The binder covers a mostly helical surface of its target, a helix-turn-helix type 11 domain-containing protein. One helix presents acidic side chains beside a tyrosine and a phenylalanine, and another adds a hydrophobic leucine and phenylalanine pair. The binder is a 126-residue nanobody, numbered sequentially rather than by an antibody scheme. All structures and binding outcomes here are computed, not measured.

Target sequence: MADTGRDIVEYLQEFHKEERTAIKGRELCVLFNLTEKQLRNVVSGLRQDGEAVCSSSYGYWYSTDPEDIEKTMRRLEGQVKNMNISIAGLKKVLMGGAK

Starting design: EVQLVESGGGLVQPGGSLRLSCAASGFTFAPVTIIHWVRRAPGKGEELVARISLGNGNTYYADSVKGRFTISADISKNTAYLQMNSLRVEDTAVYYCARGFSRGNRPYSLSSLKHWGQGTLVTVSS

Modelled complex:
């Protein structure tokens, strides 16, 4: 399992180096014998280790281009923002639901 | 680290058989994996002998070995094999195992393979 992340990086660096050639997550799952949850965990670990695994609605690619990295960062920041909105909603239920 | 270790080479008489093994470590065989057997004979460059796609089981054989050689893989042992039957003097070579990834419809090239074993010598002689 630990070796799978290294292989995914090598694969993306060879065949999927730009957004226009991105590979869908479902395809990576088939190629590497992973569930979607496993793939998300592997990608998360790779990013935490400093690997430039980028993503968009077109799929995954490997690129150290600042524009690709920033696009991927903005996508992740959007997910965090949505999580915070959900948390704020639950806080309103907890604090204001007695009204 | 990705490692491939070949074994099973040796001296054999014409008409004999050998089975080569390629044990992989540092990665696990997966549907994306393609295993190649490549040989280098005296006075010749590298020749792709056989390859197997672990995703669909599709194989390729050089015309010079078709019907005599069989490539296979045992995923549970993380090992690929080359069964060589009806060996001829011209099969004498160092045999290498190499890993590649599925390329879709891209042209094949030995120069794109980054992970090679050290090779095992096969000598076919009386």

In the binder's CDR1 loop, Ala30, Pro31 and Val32 cover target Leu31 and Phe32, while the Gly26 backbone hydrogen-bonds to target Arg6. In CDR3, Arg99, Phe101 and His115 engage the region of target Asp7, Glu10 and Tyr11, and Arg103 and Arg106 rest on target Phe15. This design is the first running best, and all substitutions are in the binder.

## Variant 1: positions 31 and 102

In p.Pro31Phe/p.Ser102Ile, the replaced proline rests on target Leu31 and the serine grazes target Tyr11 and Phe15. The binder ends up with far worse predicted binding. No reliable pose emerges. Losing proline's backbone constraint may unsettle CDR1, but either substitution could be responsible.

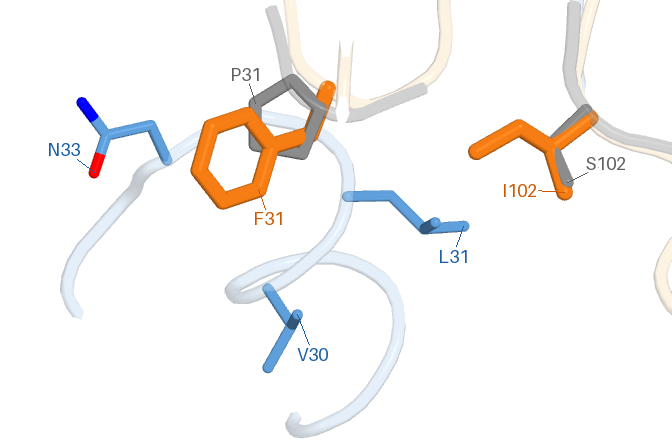
The site of p.Pro31Phe/p.Ser102Ile, with old side chains in gray, new ones in orange and target Val30, Leu31 and Asn33 in blue. Only one of the repeated predictions is pictured each time, with dashes for its possible hydrogen bonds; the text counts only contacts that most of the models share.

## Variant 2: position 101

The substitution p.Phe101Leu removes a ring that lies against target Asp7, Glu10 and Tyr11. With leucine there, predicted affinity falls steeply, and the binder cannot be placed with confidence. Leucine is also hydrophobic, so the site probably depends on the reach and flat face of the aromatic ring.

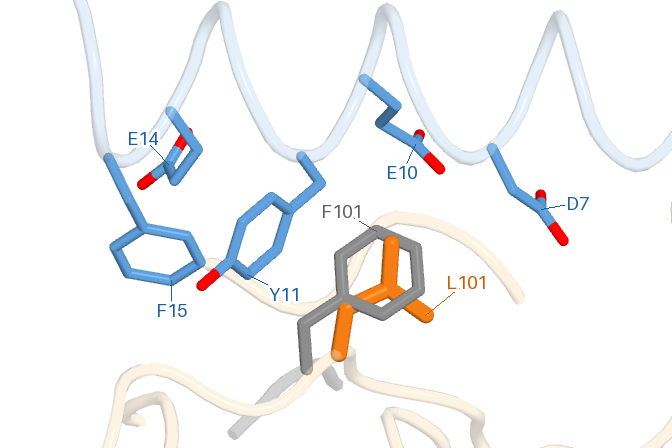
The site of p.Phe101Leu, with target Asp7, Glu10, Tyr11, Glu14 and Phe15.

## Variant 3: positions 99, 101 and 115

The combination p.Arg99Tyr/p.Phe101Ser/p.His115Glu replaces that same ring, an arginine salt-bridged to target Asp7 and Glu10, and a histidine that touches and hydrogen-bonds to that glutamate. It greatly weakens the modelled interaction, leaving no dependable pose. Removing a positive charge and adding a negative one beside two carboxylates plausibly compounds the loss of the ring.

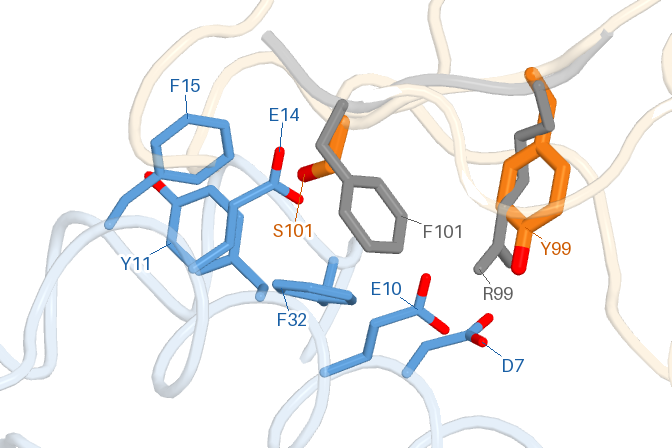
The substitutions p.Arg99Tyr/p.Phe101Ser laid onto the earlier design's pose, with target Asp7, Glu10 and Tyr11 among the residues drawn.

## Variant 4: positions 30 and 103

In p.Ala30Val/p.Arg103His, the outgoing alanine contacts target Phe32 and the arginine contacts target Phe15. The prediction is a better binder, which becomes the running best.

Binder Val30 stays on target Phe32, and His103 reaches both target Phe15 and His16. Binder His115 loses its packing against target Glu10 but keeps the hydrogen bond. Valine offers more nonpolar surface, and a compact imidazole may suit the neighbouring rings, although the two contributions cannot be separated.

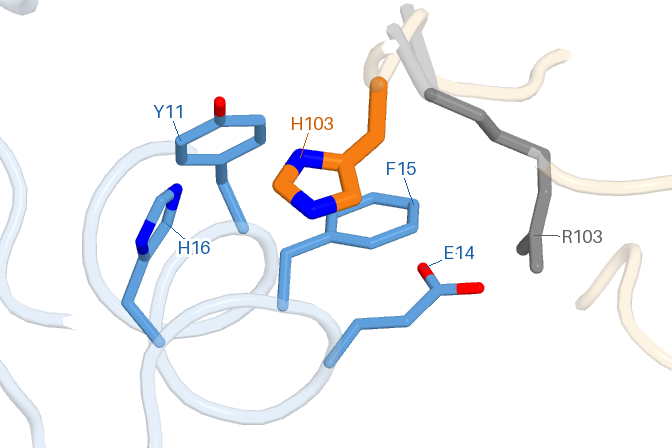
The site of p.Arg103His, with target Tyr11, Glu14, Phe15 and His16.

## Variant 5: position 32

The substitution p.Val32Ile enlarges a residue nestled among target Tyr11, Leu31 and Phe32, its backbone hydrogen-bonded to that of the leucine. The design is predicted to end up binding far worse, and its placement becomes uncertain. Isoleucine adds only a methylene group, which suggests that valine already fills the available space.

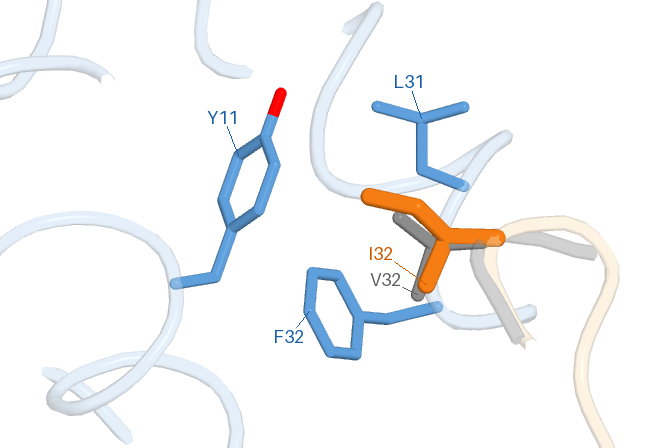
The site of p.Val32Ile, with target Tyr11, Leu31 and Phe32.

## Variant 6: positions 27, 28 and 30

Before p.Phe27Ser/p.Thr28Val/p.Val30Lys, the phenylalanine grazes target Asp7, the threonine has no steady partner and the valine lies on target Phe32. When these substitutions go in, computed affinity falls.

Binder Ser27, Val28 and Lys30 keep the same pattern of contacts, so contacts do not explain the loss. Lysine may be a poorer partner for the target's ring, or Phe27 may support the loop from within.

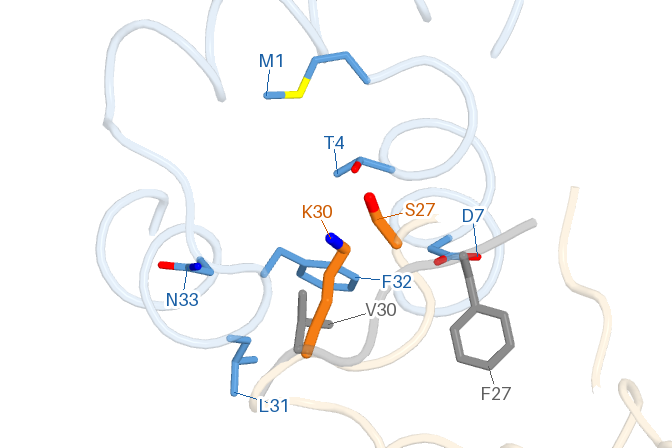
The sites of p.Phe27Ser/p.Val30Lys, with target residues including Asp7, Leu31 and Phe32.

## Variant 7: positions 31 and 32

The pair p.Pro31Val/p.Val32Trp changes both residues that sit on target Leu31, the second of which also meets target Tyr11 and Phe32. It severely weakens the predicted interaction, and no trustworthy pose remains. Tryptophan probably overfills position 32, consistent with the isoleucine result, though losing proline may contribute.

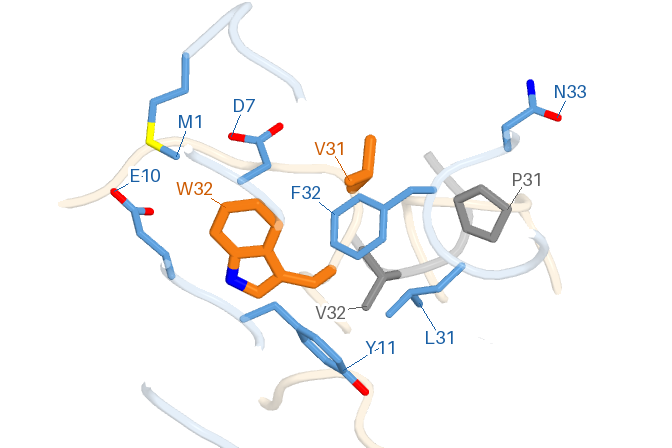
The sites of p.Pro31Val/p.Val32Trp, with target residues including Tyr11, Leu31 and Phe32.

## Variant 8: positions 99 and 103

With p.Arg99Gln/p.His103Gln, amides replace the arginine paired with target Asp7 and Glu10 and the histidine against target Phe15 and His16. The expected result is a much worse binder, with no settled pose. Glutamine can form hydrogen bonds but supplies neither a charge nor a ring, and either absence could matter.

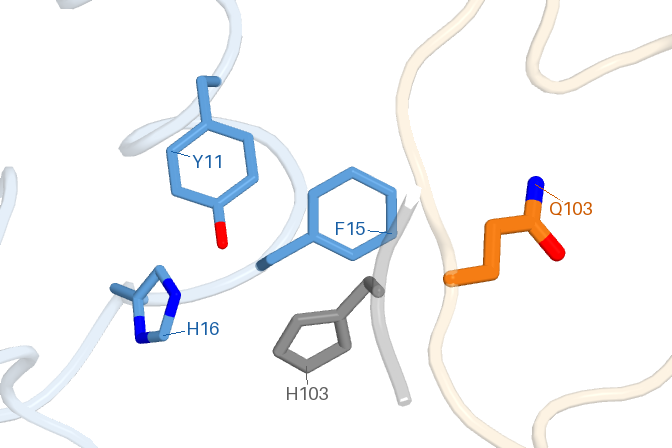
The site of p.His103Gln, with target Tyr11, Phe15 and His16.

## Variant 9: positions 27, 103 and 112

In p.Phe27Tyr/p.His103Trp/p.Ser112Asp, the old histidine rests on target Phe15 and His16, while the phenylalanine and serine skim target Asp7 and Glu14, respectively. Modelled binding ends up far worse, and the new contacts cannot be assigned. Tryptophan may be too bulky, or the aspartate may be repelled by target Glu14.

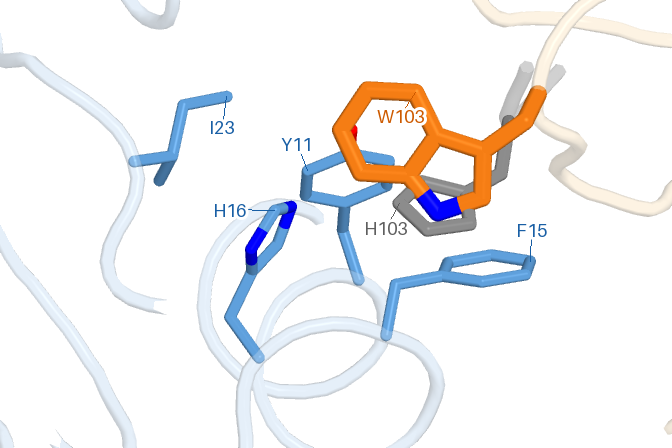
The site of p.His103Trp, with target Tyr11, Phe15, His16 and Ile23.

## Variant 10: position 102

The substitution p.Ser102Arg replaces a serine in glancing contact with target Tyr11 and Phe15. With arginine in place, predicted affinity roughly holds, and the running best is unchanged. Binder Arg102 only brushes target Tyr11 and Leu31, suggesting that a long side chain finds room here but little to grip.

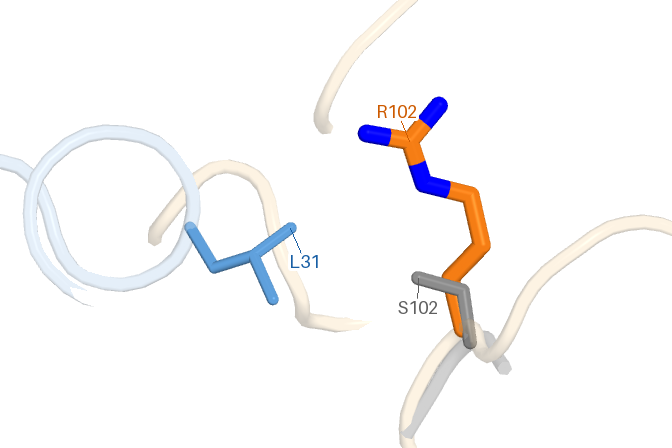
The site of p.Ser102Arg, with target Leu31.

## Variant 11: positions 30 and 102

The pair p.Val30Ile/p.Ser102Asp alters the valine on target Phe32 and the same lightly engaged serine. The computation points to a far worse binder, without a reliable pose. Isoleucine may crowd its site, or aspartate may be unwelcome near an acidic surface. Tolerance of arginine at position 102 need not extend to the opposite charge.

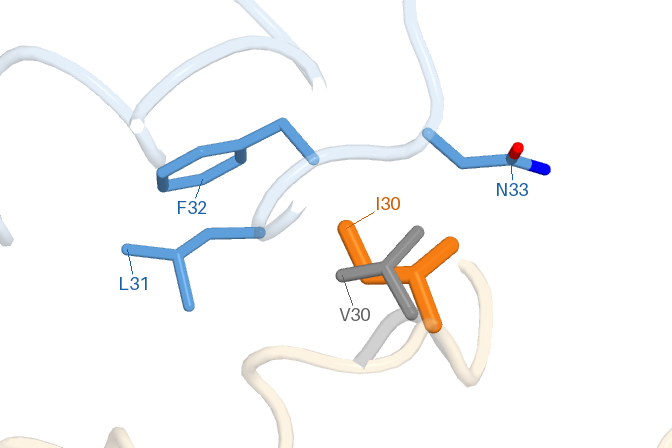
The site of p.Val30Ile, with target Leu31, Phe32 and Asn33.

## Variant 12: positions 31, 112 and 115

In p.Pro31Leu/p.Ser112Phe/p.His115Lys, the original residues respectively lie on target Leu31, graze target Glu14 and hydrogen-bond to target Glu10. The design ends up binding far worse in the model, and its position is unresolved. Lysine might complement the glutamate, but any such benefit appears outweighed, perhaps by altered hydrogen-bond geometry, added bulk or the loss of proline.

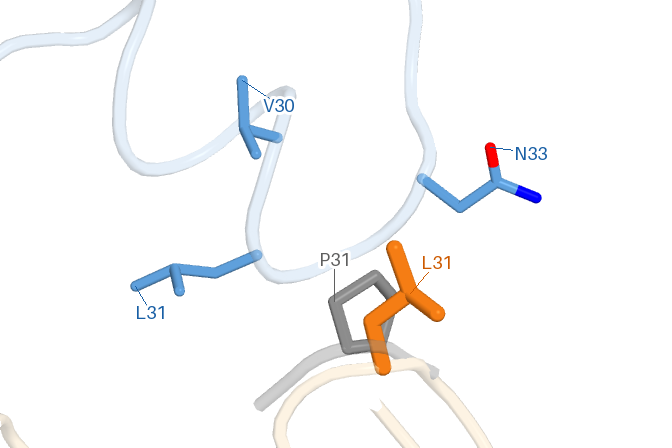
The site of p.Pro31Leu, with target Val30, Leu31 and Asn33.

## Variant 13: position 33

The substitution p.Thr33Ile changes a CDR1 residue with no steady target contact. It strengthens the predicted interaction and joins the running best.

Binder Ile33 has no steady contact either, so the gain is presumably indirect. Isoleucine keeps threonine's branched shape while dropping the hydroxyl, and may pack within the binder in a way that steadies neighbouring Val32.

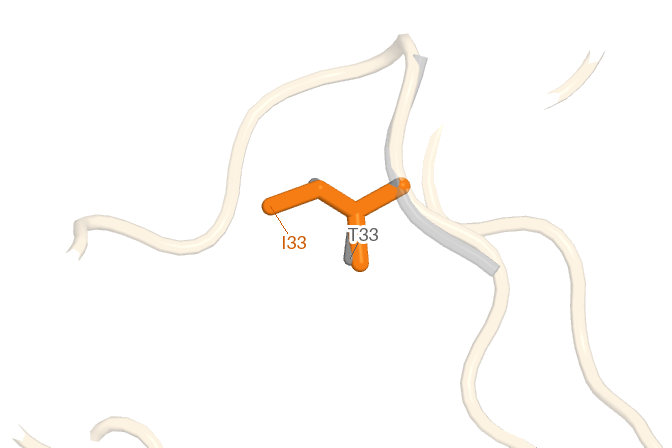
The site of p.Thr33Ile, with no target residue close enough to be drawn.

## Variant 14: positions 31, 99 and 106

The combination p.Pro31His/p.Arg99Ile/p.Arg106Gln replaces the proline on target Leu31 and two arginines. Binder Arg99 bridges target Asp7 and Glu10 near the like charge of target Arg6, and binder Arg106 lies on target Phe15. When all three are substituted, computed affinity drops sharply and no convincing pose is found. Any relief of charge repulsion is probably small beside the loss of the salt bridges and the other changes.

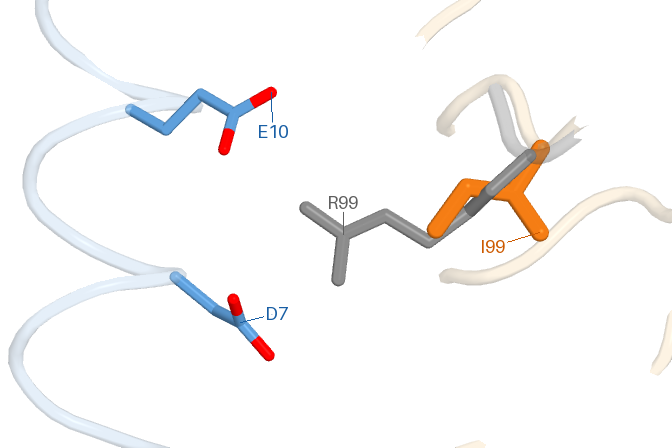
The substitution p.Arg99Ile laid onto the earlier design's pose, with target Asp7 and Glu10.

## Variant 15: positions 101 and 103

The pair p.Phe101Val/p.His103Asn removes two rings, one now against target Glu10 and Tyr11, the other against target Phe15 and His16. It greatly weakens the modelled interaction and leaves the pose in doubt. The smaller side chains probably cannot cover this aromatic stretch, in keeping with the result for leucine at position 101.

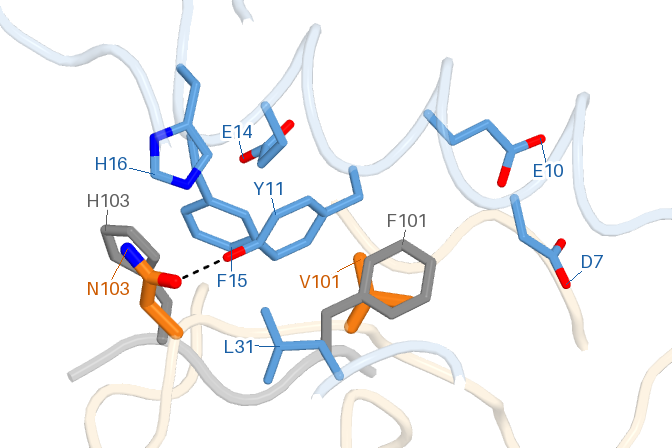
The sites of p.Phe101Val/p.His103Asn, with target residues including Glu10, Tyr11, Phe15 and His16.

## Variant 16: positions 31, 102 and 112

Before p.Pro31Ser/p.Ser102Lys/p.Ser112Tyr, the proline rests on target Leu31, binder Ser102 skims target Tyr11 and Leu31, and binder Ser112 skims target Glu14. The prediction is a worse binder.

Binder Ser31 still packs against target Leu31 and adds hydrogen bonds to its backbone and to target Asn33, which binder Val30 now touches. The lysine and tyrosine make only glancing contact. Elsewhere, binder Gly26 loses its hydrogen bond to target Arg6, and binder Arg99 is no longer near that charge. The loop may have shifted, with the new bonds failing to repay the cost.

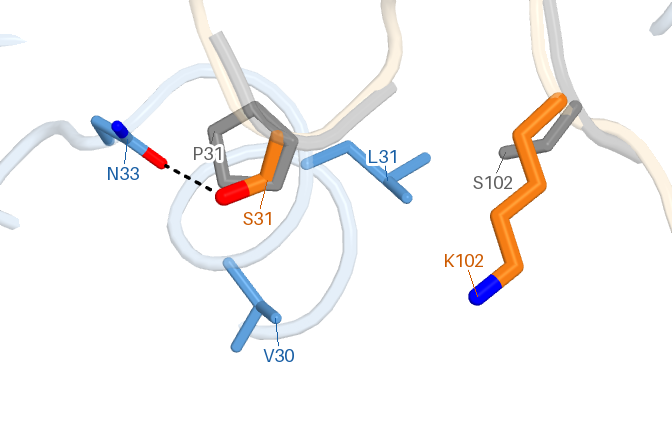
The sites of p.Pro31Ser/p.Ser102Lys, with target Val30, Leu31 and Asn33.

## Variant 17: positions 34, 54 and 100

The combination p.Ile34Val/p.Leu54Ile/p.Gly100Ser changes one residue in each CDR, none in steady contact with the target. The design is predicted to end up binding better and becomes the running best.

The new residues also lack steady contacts, but binder Val30 gains packing against target Asn33. Adjusted internal packing or a less flexible CDR3 could be responsible, and no single substitution can take the credit.

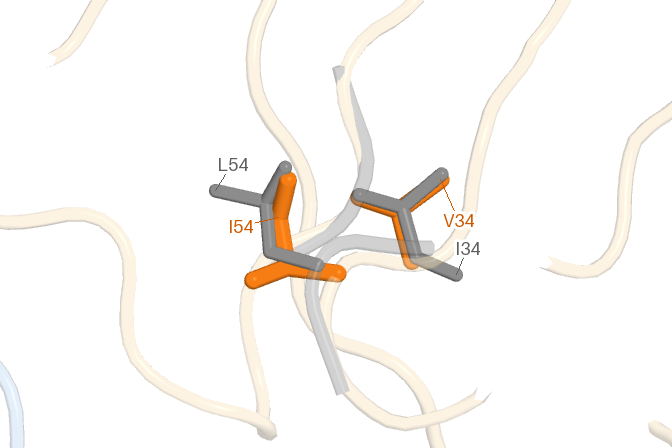
The sites of p.Ile34Val/p.Leu54Ile, with no target residue close enough to be drawn.

## What the target wants

The overall best design carries p.Ala30Val/p.Thr33Ile/p.Ile34Val/p.Leu54Ile/p.Gly100Ser/p.Arg103His. It has a confidently modelled interface and is predicted to bind far better than the starting design.

Final design: EVQLVESGGGLVQPGGSLRLSCAASGFTFVPVIVIHWVRRAPGKGEELVARISIGNGNTYYADSVKGRFTISADISKNTAYLQMNSLRVEDTAVYYCARSFSHGNRPYSLSSLKHWGQGTLVTVSS

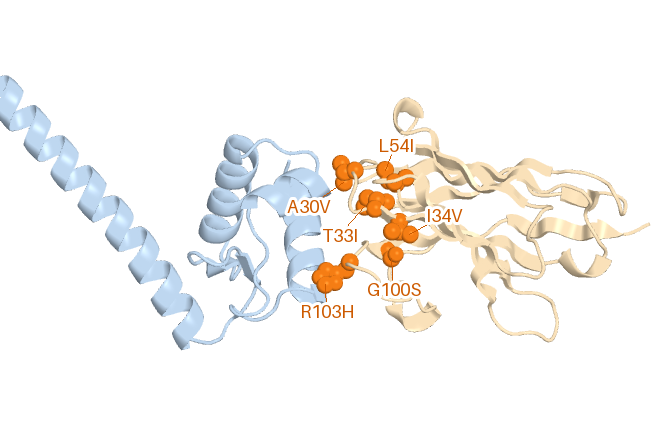
The whole final complex, with the target pale blue, the binder pale orange and side chains that differ from the start as orange spheres.

In CDR1, the predictions favor compact nonpolar side chains: valine at 30 against target Phe32 and Asn33, proline at 31 on target Leu31, and valine at 32 among target Tyr11, Leu31 and Phe32. Backbone hydrogen bonds from binder Gly26 and Val32 complete this side.

In CDR3, they favor arginine at 99 for target Asp7 and Glu10, phenylalanine at 101 across those residues and Tyr11, and histidine at 103, which in the final design touches target Tyr11 and Phe15 and hydrogen-bonds to target His16. Binder Arg106 and His115 retain their contacts with target Phe15 and Glu10, respectively.

The clearest things to avoid, each tested alone, are extra bulk at binder position 32 and loss of the ring at 101. Combined substitutions also argue against replacing binder Pro31 or Arg99 and against adding acidic residues near this acidic surface. With the central contacts preserved, the predictions favor modest changes around them, including at loop positions that make no steady contact with the target.